The target is an SCP2 domain-containing protein from a Chloroflexota bacterium.

Target sequence: MASVADIFKALPSRFNAEKAGSFNASVLFDLSGDDGGQWHVVIANGQCDVGEGSIDNPTATIRMAASDYADMVSGKLNPMAAFMTGKVKVEGDLNTVMKFQQIFGM

Starting minibinder: DEALEELLDEFVDIANKIKKDYKGKPKDDVAKIVKKKAREIVKKHPDFSFRVKYREEYKIFFVIFRDKNGNKVVFGFHFDDDGRLDYINAEMD

Backbone model:
């Protein structure tokens, strides 16, 4: 199982600049449990920057178990199933979260 | 699918307003306004339909929009342990 750090390190390779366009936002991932932690993704100027730790005033925050996030990325957990069983909590701007999914294919 | 993404964007704006206006409100109040807004959306987008579903075990009220090809967008209105609107999520299938 890839670590959360490995997942976020690889995240820029999934970035679709065409879908991002002029979209600017920041998303905080607050992952609980073992291998948990905070990670941020900043989308600006057709680029993304990924880093460990919190950021001030994120446009949206996604809260979920680190193990569920890893399972989603690896294909073990279907994103719709995670959504329909309440495994993903979204705080802040829902438009940003939906756009994030479009930009990164998630 | 351009039409599905347009509906998504439109209802996301509506859902955000419901989240703000109905924060802390009980399920029946939220369900009523969600259904009203969903009906208004499908009037604008006649190739789409919607249905609703409540999952008591997870405390989520779903509104599911479906196009004529079977593609769907699902909005989940999540309620806390006190039965009050807490947050909203959405997913395309």
């Amino acid at each position: 199982m890839a670590s959360v750090a490995d997942i976020f390190k690889a995240l820029p390779s999934r970035f679709n600049a065409e879908k991002a366009g002029s979209f600017n936002a920041s998303v905080l991932f607050d992952l609980s449990g073992d291998d948990g932690g905070q990670w941020h993704v900043v989308i600006a100027n057709g680029q993304c920057d990924v880093g460990e730790g919190s950021i001030d005033n994120p446009t949206a925050t996604i809260r979920m178990a680190a193990s569920d996030y890893a399972d989603m990325v690896s294909g073990k957990l279907n994103p719709m199933a995670a959504f329909m069983t309440g495994k993903v909590k979204v705080e802040g701007d829902l438009n940003t979260v939906m756009k994030f999914q479009q930009i990164f294919g998630m | 699918d351009e039409a599905l993404e347009e509906l998504l964007d439109e209802f996301v704006d509506i859902a955000n307003k419901i989240k703000k206006d109905y924060k802390g409100k009980p399920k029946d109040d939220v369900a009523k306004i969600v259904k009203k807004k969903a009906r208004e959306i499908v009037k604008k987008h006649p190739d789409f339909s919607f249905r609703v579903k409540y999952r008591e075990e997870y405390k989520i009220f779903f509104v599911i929009f479906r196009d004529k090809n079977g593609n769907k967008v699902v909005f989940g209105f999540h309620f806390d342990d006190d039965g009050r609107l807490d947050y909203i999520n959405a997913e395309m299938d």

All structures and outcomes here are computed predictions, untested by experiment.

How do the mutations F75L, Y87Q, E91F and M92W affect the starting binder, the initial parent?

Prediction: Binding is greatly reduced. The parent's fourth strand hydrogen bonds through Tyr87 to the backbone of target Val88, and through Glu91 to target Gln101. Both side chains are replaced, but no reliable complex emerges to show which mutation matters.

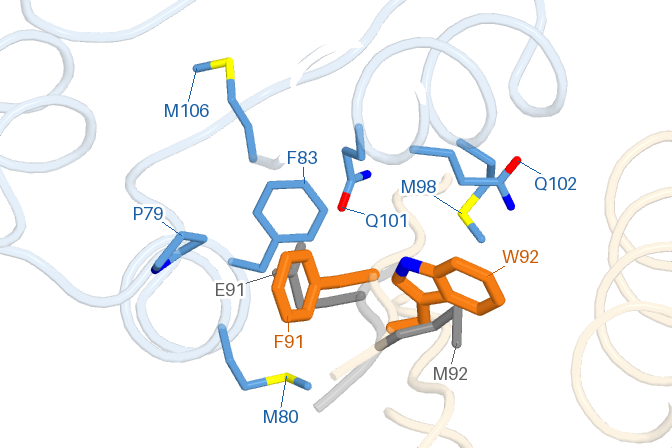
E91F and M92W near target Met80, Phe83 and Gln101, with old side chains gray, new ones orange and target residues blue. These views use one predicted model apiece and draw its polar contacts as dashes; the text counts only contacts that most of the models share.

What happens with L8M and E91K?

Prediction: Affinity increases greatly, and this design becomes the parent. In the binder's first helix, Met8 rests on target Met98 as leucine did. Lys91 keeps glutamate's packing against target Met80 and Phe83, adds Pro79, and trades the Gln101 hydrogen bond for one to the Met106 backbone. Lysine's long carbon chain and polar tip may suit this patch, though the mutations are not tested separately. Binder Ala90 also gains a backbone hydrogen bond to target Gln101.

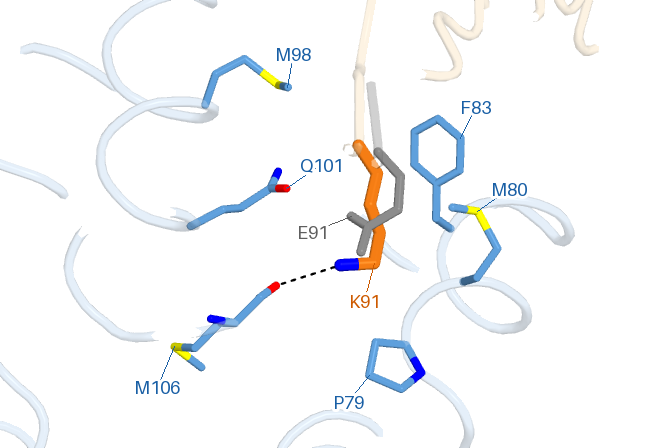
E91K beside target Pro79, Met80, Phe83 and Met106.

What do N16Y and D93V do?

Prediction: The design is expected to be a much weaker binder. Tyr16, in the first helix, hydrogen bonds to target Gly92, Asp93 and Leu94, where asparagine made little contact. Binder Val93 meets target Met80 as aspartate did. However, binder Lys19 loses its bond to the target Gly92 backbone, and other packing disappears, so the larger ring may disturb the fit.

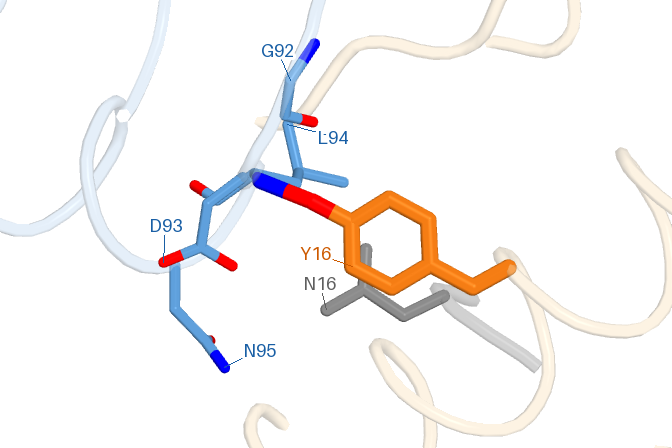
N16Y beside target Gly92, Asp93 and Leu94.

How does the parent respond to N16F, F62M, F75Y and I88Y?

Prediction: The effect is strongly negative, with no dependable binding arrangement. In the parent, Phe75 and Ile88 lie against target Leu94, with Asn16 nearby. Enlarging all three could crowd that spot, while F62M removes a ring from target Phe83 and Met84.

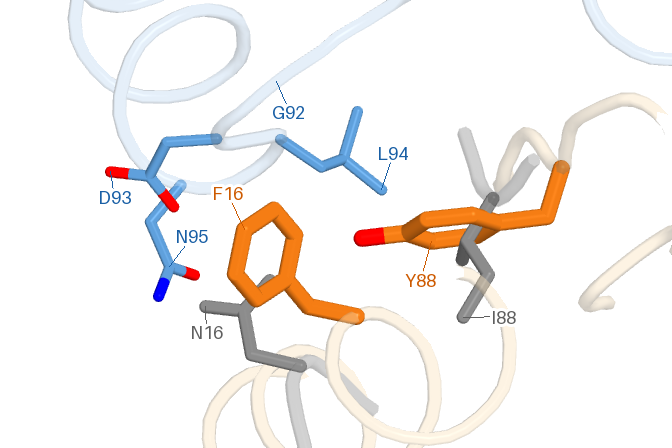
I88Y and N16F near target Asp93, Leu94 and Asn95.

What follows from E5T, Y58L, K91Y and M92F?

Prediction: Binding is reduced. Binder Thr5 loses a faint contact with target Gln102, and Leu58 still meets target Thr85. Binder Tyr91 retains lysine's contacts and adds packing on target Gln101 and Met106, while Phe92 engages target Met98, Gln101 and Gln102 more fully than methionine. These richer contacts do not explain the decline.

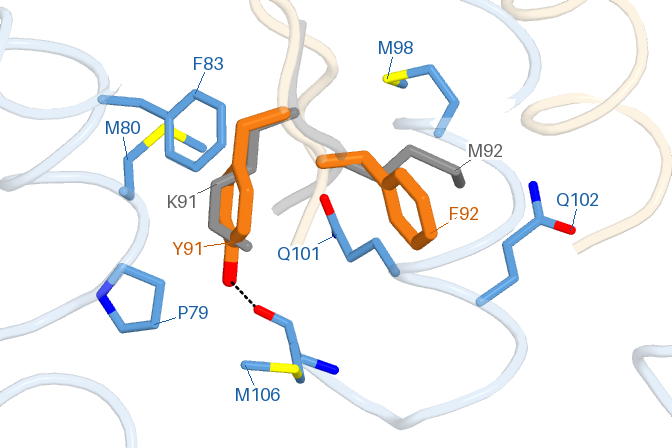
K91Y and M92F near target Met80, Met98, Gln101 and Met106.

How do F62Y, Y87F and N89I fare?

Prediction: Affinity decreases sharply. Binder Ile89 keeps asparagine's packing on target Phe83 and Val90, but its side chain cannot hydrogen bond to the target Val88 backbone. Tyr62, on the binder's second strand, bonds to the target Met84 backbone but leaves Phe83. Binder Phe87 packs as tyrosine did. The lost bond and thinner coverage of target Phe83 may both contribute.

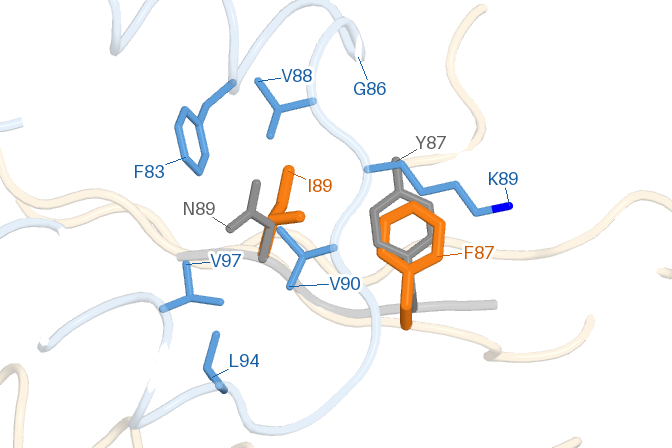
N89I and Y87F near target Phe83, Val88, Lys89 and Val90.

What is the effect of Y58L, I88F and A90V?

Prediction: Together they are expected to hurt badly, and the complex cannot be modelled with confidence. The parent's Tyr58, Ile88 and Ala90 contact target Thr85, Leu94 and Met98, respectively. As with tyrosine earlier, a ring at binder position 88 may be too bulky.

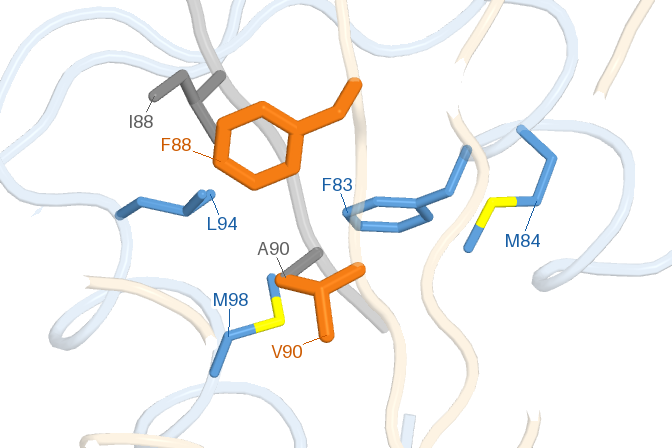
A90V and I88F near target Leu94 and Met98.

What if A90V comes with D9N and I88V?

Prediction: Binding is improved, making this the new parent. Binder Val90 adds target Val97 to alanine's Met98 contact and keeps the backbone bond to Gln101. The smaller binder Val88 still reaches target Leu94, and Asn9, previously out of contact, grazes target Asn95 and Met98. Binder Asn16 now hydrogen bonds to target Asp93 and the Leu94 backbone. Compact valines seem to fit this nonpolar surface, and A90V evidently need not cause the preceding failure.

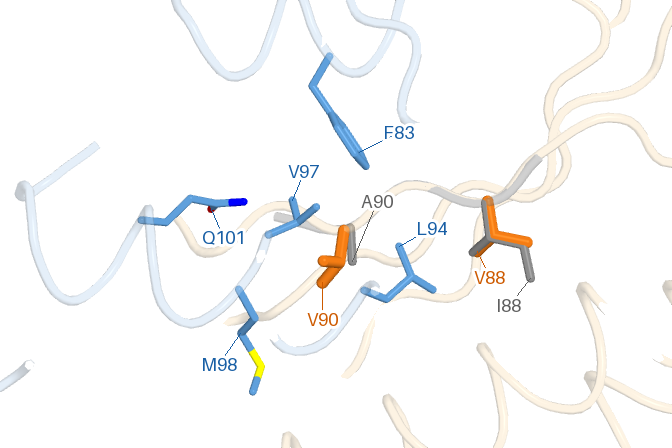
A90V and I88V against target Leu94, Val97 and Met98.

What comes of V12G, I41L, Y58H and M92V?

Prediction: Affinity increases, and all four mutations pass into the parent. The binder's loop residue His58 keeps tyrosine's packing on target Thr85 and adds a hydrogen bond to its backbone. Binder Val92 shifts its packing from target Gln102 to Met98. Gly12 gives up most of valine's contact with target Leu94, Asn95 and Met98, and binder position 41 stays off the interface. Removing bulk may let the binder settle differently: its Asp13 now bonds to target Asn95, its Phe75 reaches Met98, and its Val90 reaches Leu94.

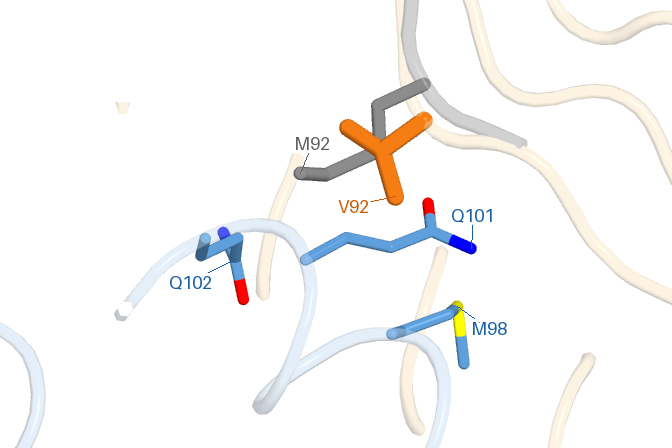
M92V beside target Met98, Gln101 and Gln102.

How does binding respond to E5S, K19R and N89A?

Prediction: The effect is negative. The parent's Glu5 forms a salt bridge with target Lys99 and a hydrogen bond with Gln102, and the short, neutral serine makes neither. Binder Ala89 loses the bond to the target Val88 backbone, whereas Arg19 preserves lysine's bond to target Gly92. The missing polar contacts are a plausible cause.

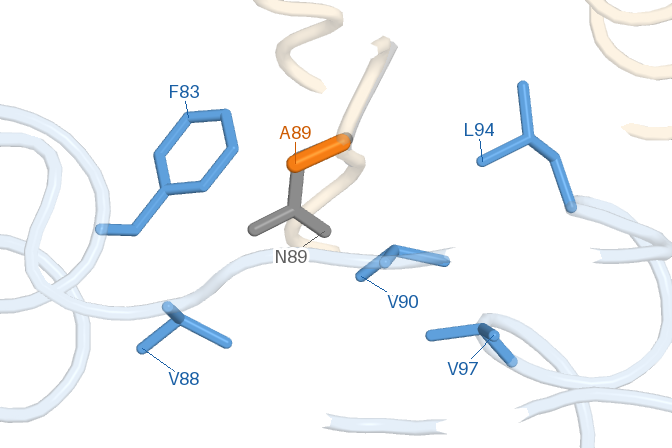
N89A near target Phe83, Val88 and Val90.

What about Y87F, N89Q and K91I?

Prediction: A much weaker binder is expected. All three positions keep their packing, but binder Gln89 and Ile91 lack the hydrogen bonds to the backbones of target Val88 and Met106. Glutamine has asparagine's amide on a longer chain, which suggests that reach matters as well as chemistry.

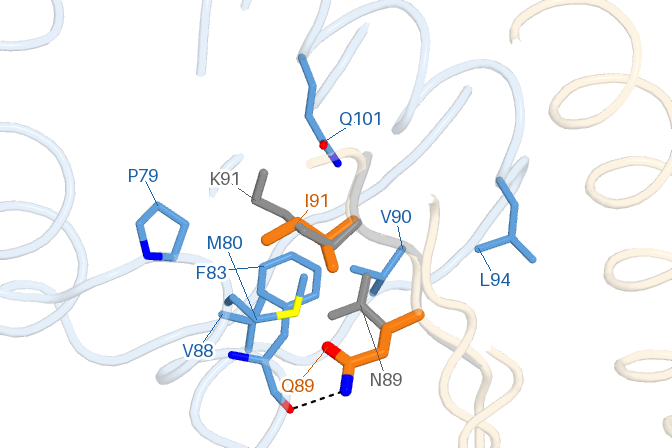
K91I and N89Q near target Met80, Phe83, Val88 and Val90.

Where do Y87F, V88L, N89T and V92A lead?

Prediction: Binding is reduced. Binder Thr89 keeps the bond to target Val88 but stops packing on target Val90, and Ala92 no longer reaches target Met98. Binder Phe87 stays on target Lys89, while Leu88 stays on Leu94 and gains a backbone bond to target Val90. Binder Glu5 and Lys19 also lose hydrogen bonds. Preserving the bond at binder position 89 is not enough here.

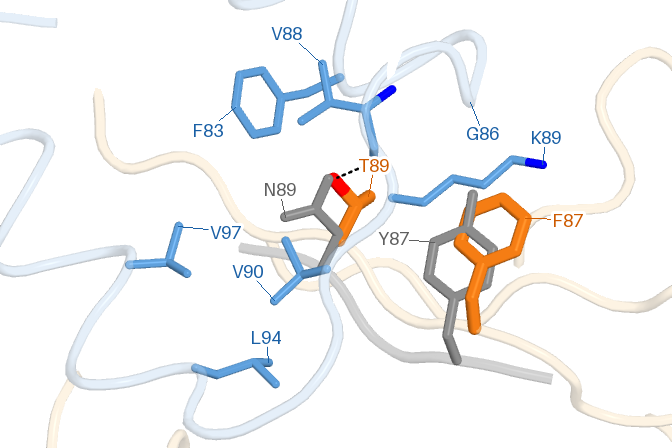
N89T and Y87F near target Phe83, Val88, Lys89 and Val90.

What do I60V, K72P, D86P and Y87F bring?

Prediction: Affinity decreases steeply. The parent's Ile60, Lys72 and Asp86 only skim the target, and Phe87 retains the target Lys89 contact. Proline lacks a backbone NH, however, and placing it in the third and fourth strands may distort the binder's sheet. Consistent with this, binder Phe62 and Val74 leave target Phe83, and His58 loses its bond to target Thr85.

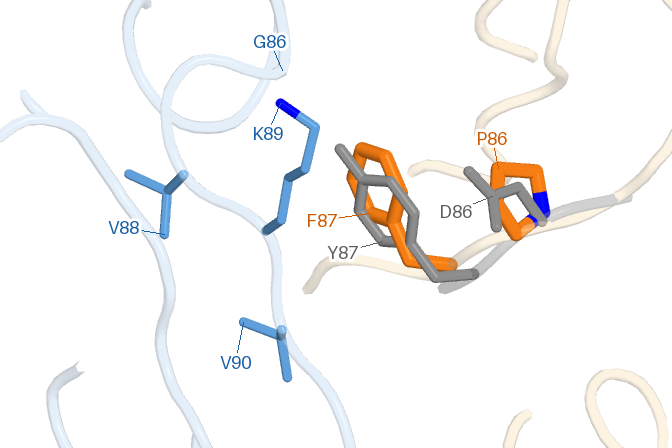
Y87F and D86P near target Val88 and Lys89.

How do D13Y, V73L, N89L and V90L perform?

Prediction: They are expected to hurt severely, leaving no trustworthy model of the complex. The mutations replace binder Asp13 and Asn89, which hydrogen bond to target Asn95 and Val88, and enlarge two valines near target Met98. Lost bonds or crowding could be responsible.

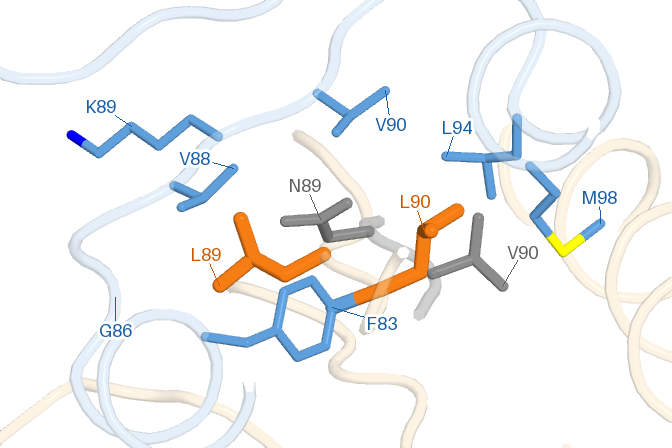
V90L and N89L near target Phe83, Leu94 and Met98.

What results from E5T, M8H, K19Q and Y87E?

Prediction: The effect is strongly negative. Binder Glu87 gains a salt bridge with target Lys89 and a bond to the target Val90 backbone. Against that, binder Thr5 abandons target Lys99 and Gln102, Gln19 loses the bond to target Gly92, and the more polar His8 replaces methionine on target Met98. Changes along the first helix may outweigh the new charge pair.

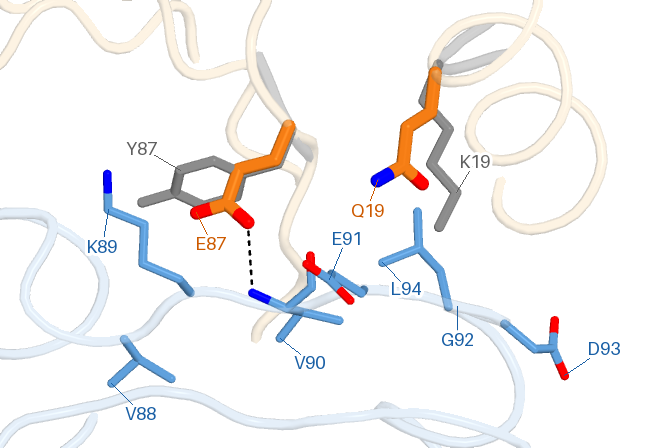
Y87E and K19Q near target Lys89, Val90 and Gly92.

What happens with I60M, Y87V and N89G?

Prediction: The design is expected to be a weaker binder. Its position 60 remains marginal, and Val87 still meets target Lys89. Binder Gly89, with no side chain, loses the bond to target Val88 and most packing on target Phe83 and Val90, perhaps the main cost.

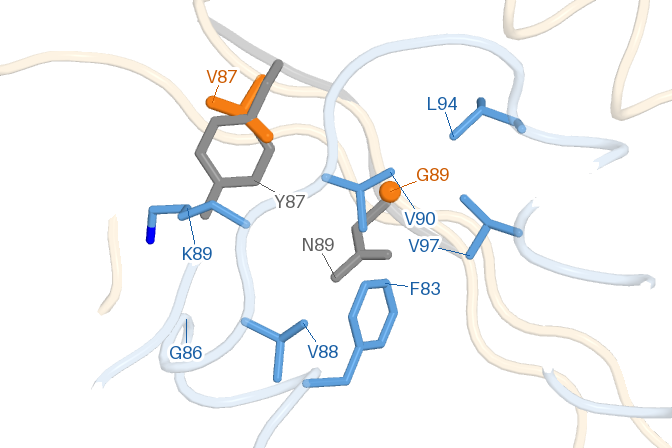
N89G and Y87V near target Phe83, Val88, Lys89 and Val90.

How do E5N, E6K and V74I compare with the parent?

Prediction: Binding is essentially unchanged, and the parent stays. Binder Ile74 covers target Met80 and Phe83 as valine did, and position 6 makes no lasting contact. Binder Asn5 loses the salt bridge to target Lys99 but keeps the Gln102 bond, suggesting that this salt bridge is dispensable.

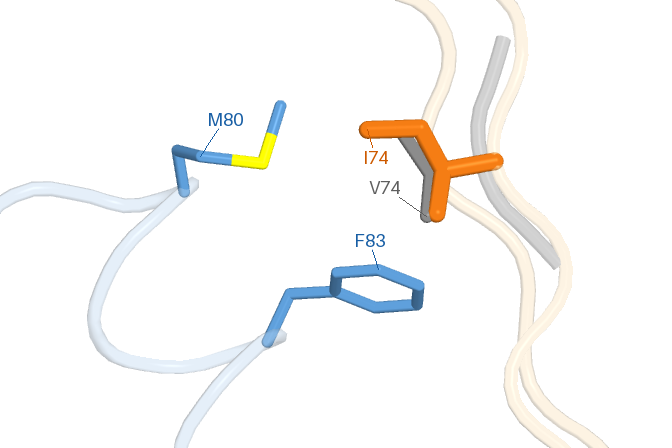
V74I against target Met80 and Phe83.

What do N16D and K91I do?

Prediction: Affinity decreases. Binder Asp16 still contacts target Leu94, but replaces a hydrogen bond to target Asp93 with likely repulsion between negative charges. Binder Ile91 again keeps its packing and loses the bond to target Met106. Either change could account for the decline.

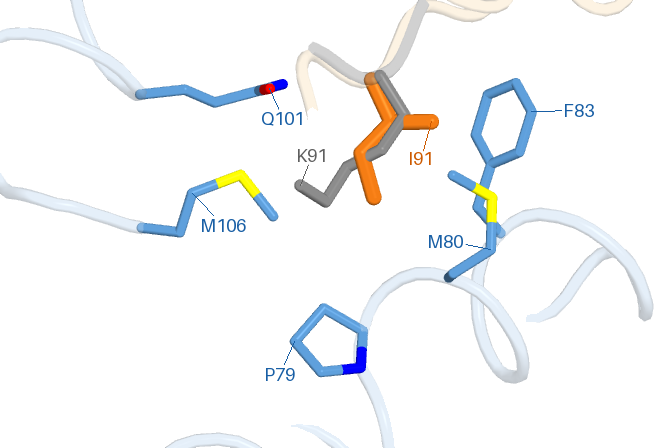
K91I near target Pro79, Met80, Phe83 and Met106.

The best design carries L8M, D9N, V12G, I41L, Y58H, I88V, A90V, E91K and M92V. It has a confidently modelled interface and is expected to bind much more strongly than the starting design.

Final sequence: DEALEELMNEFGDIANKIKKDYKGKPKDDVAKIVKKKARELVKKHPDFSFRVKYREEHKIFFVIFRDKNGNKVVFGFHFDDDGRLDYVNVKVD

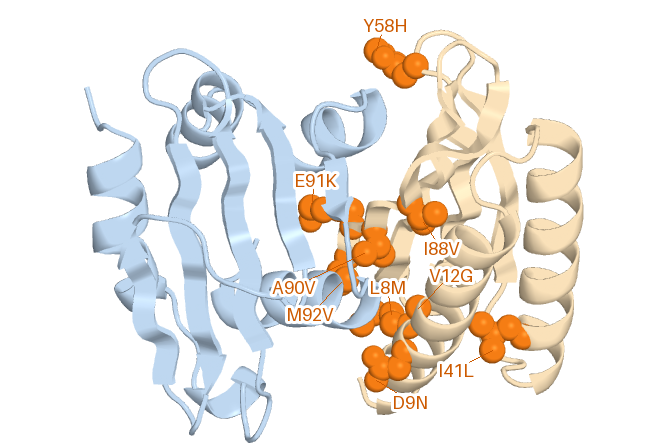
The final complex, with the target pale blue, the binder pale orange and side chains that differ from the start as orange spheres.

The predictions favor a binder whose fourth strand combines compact packing with well-placed hydrogen bonds, although grouped mutations leave individual contributions uncertain. Valines at binder positions 88, 90 and 92 cover target Leu94, Val97 and Met98. Between them, binder Asn89 and Lys91 pack on target Phe83 and bond to the backbones of target Val88 and Met106. Binder Phe62 and a valine or isoleucine at 74 complete the nonpolar cover around target Met80, Phe83 and Met84, while Met8 meets target Met98.

Around this core, the predictions favor polar partners: binder His58 for target Thr85, Asp13 for target Asn95, a neutral Asn16 for target Asp93, Lys19 for target Gly92, and glutamate or asparagine at 5 for target Gln102. They argue against rings at binder positions 16, 88 and 92, a negative charge facing target Asp93, and prolines in the strands. Every design that replaces binder Tyr87, Asn89 or Lys91 is predicted to bind more weakly, so those residues are best kept.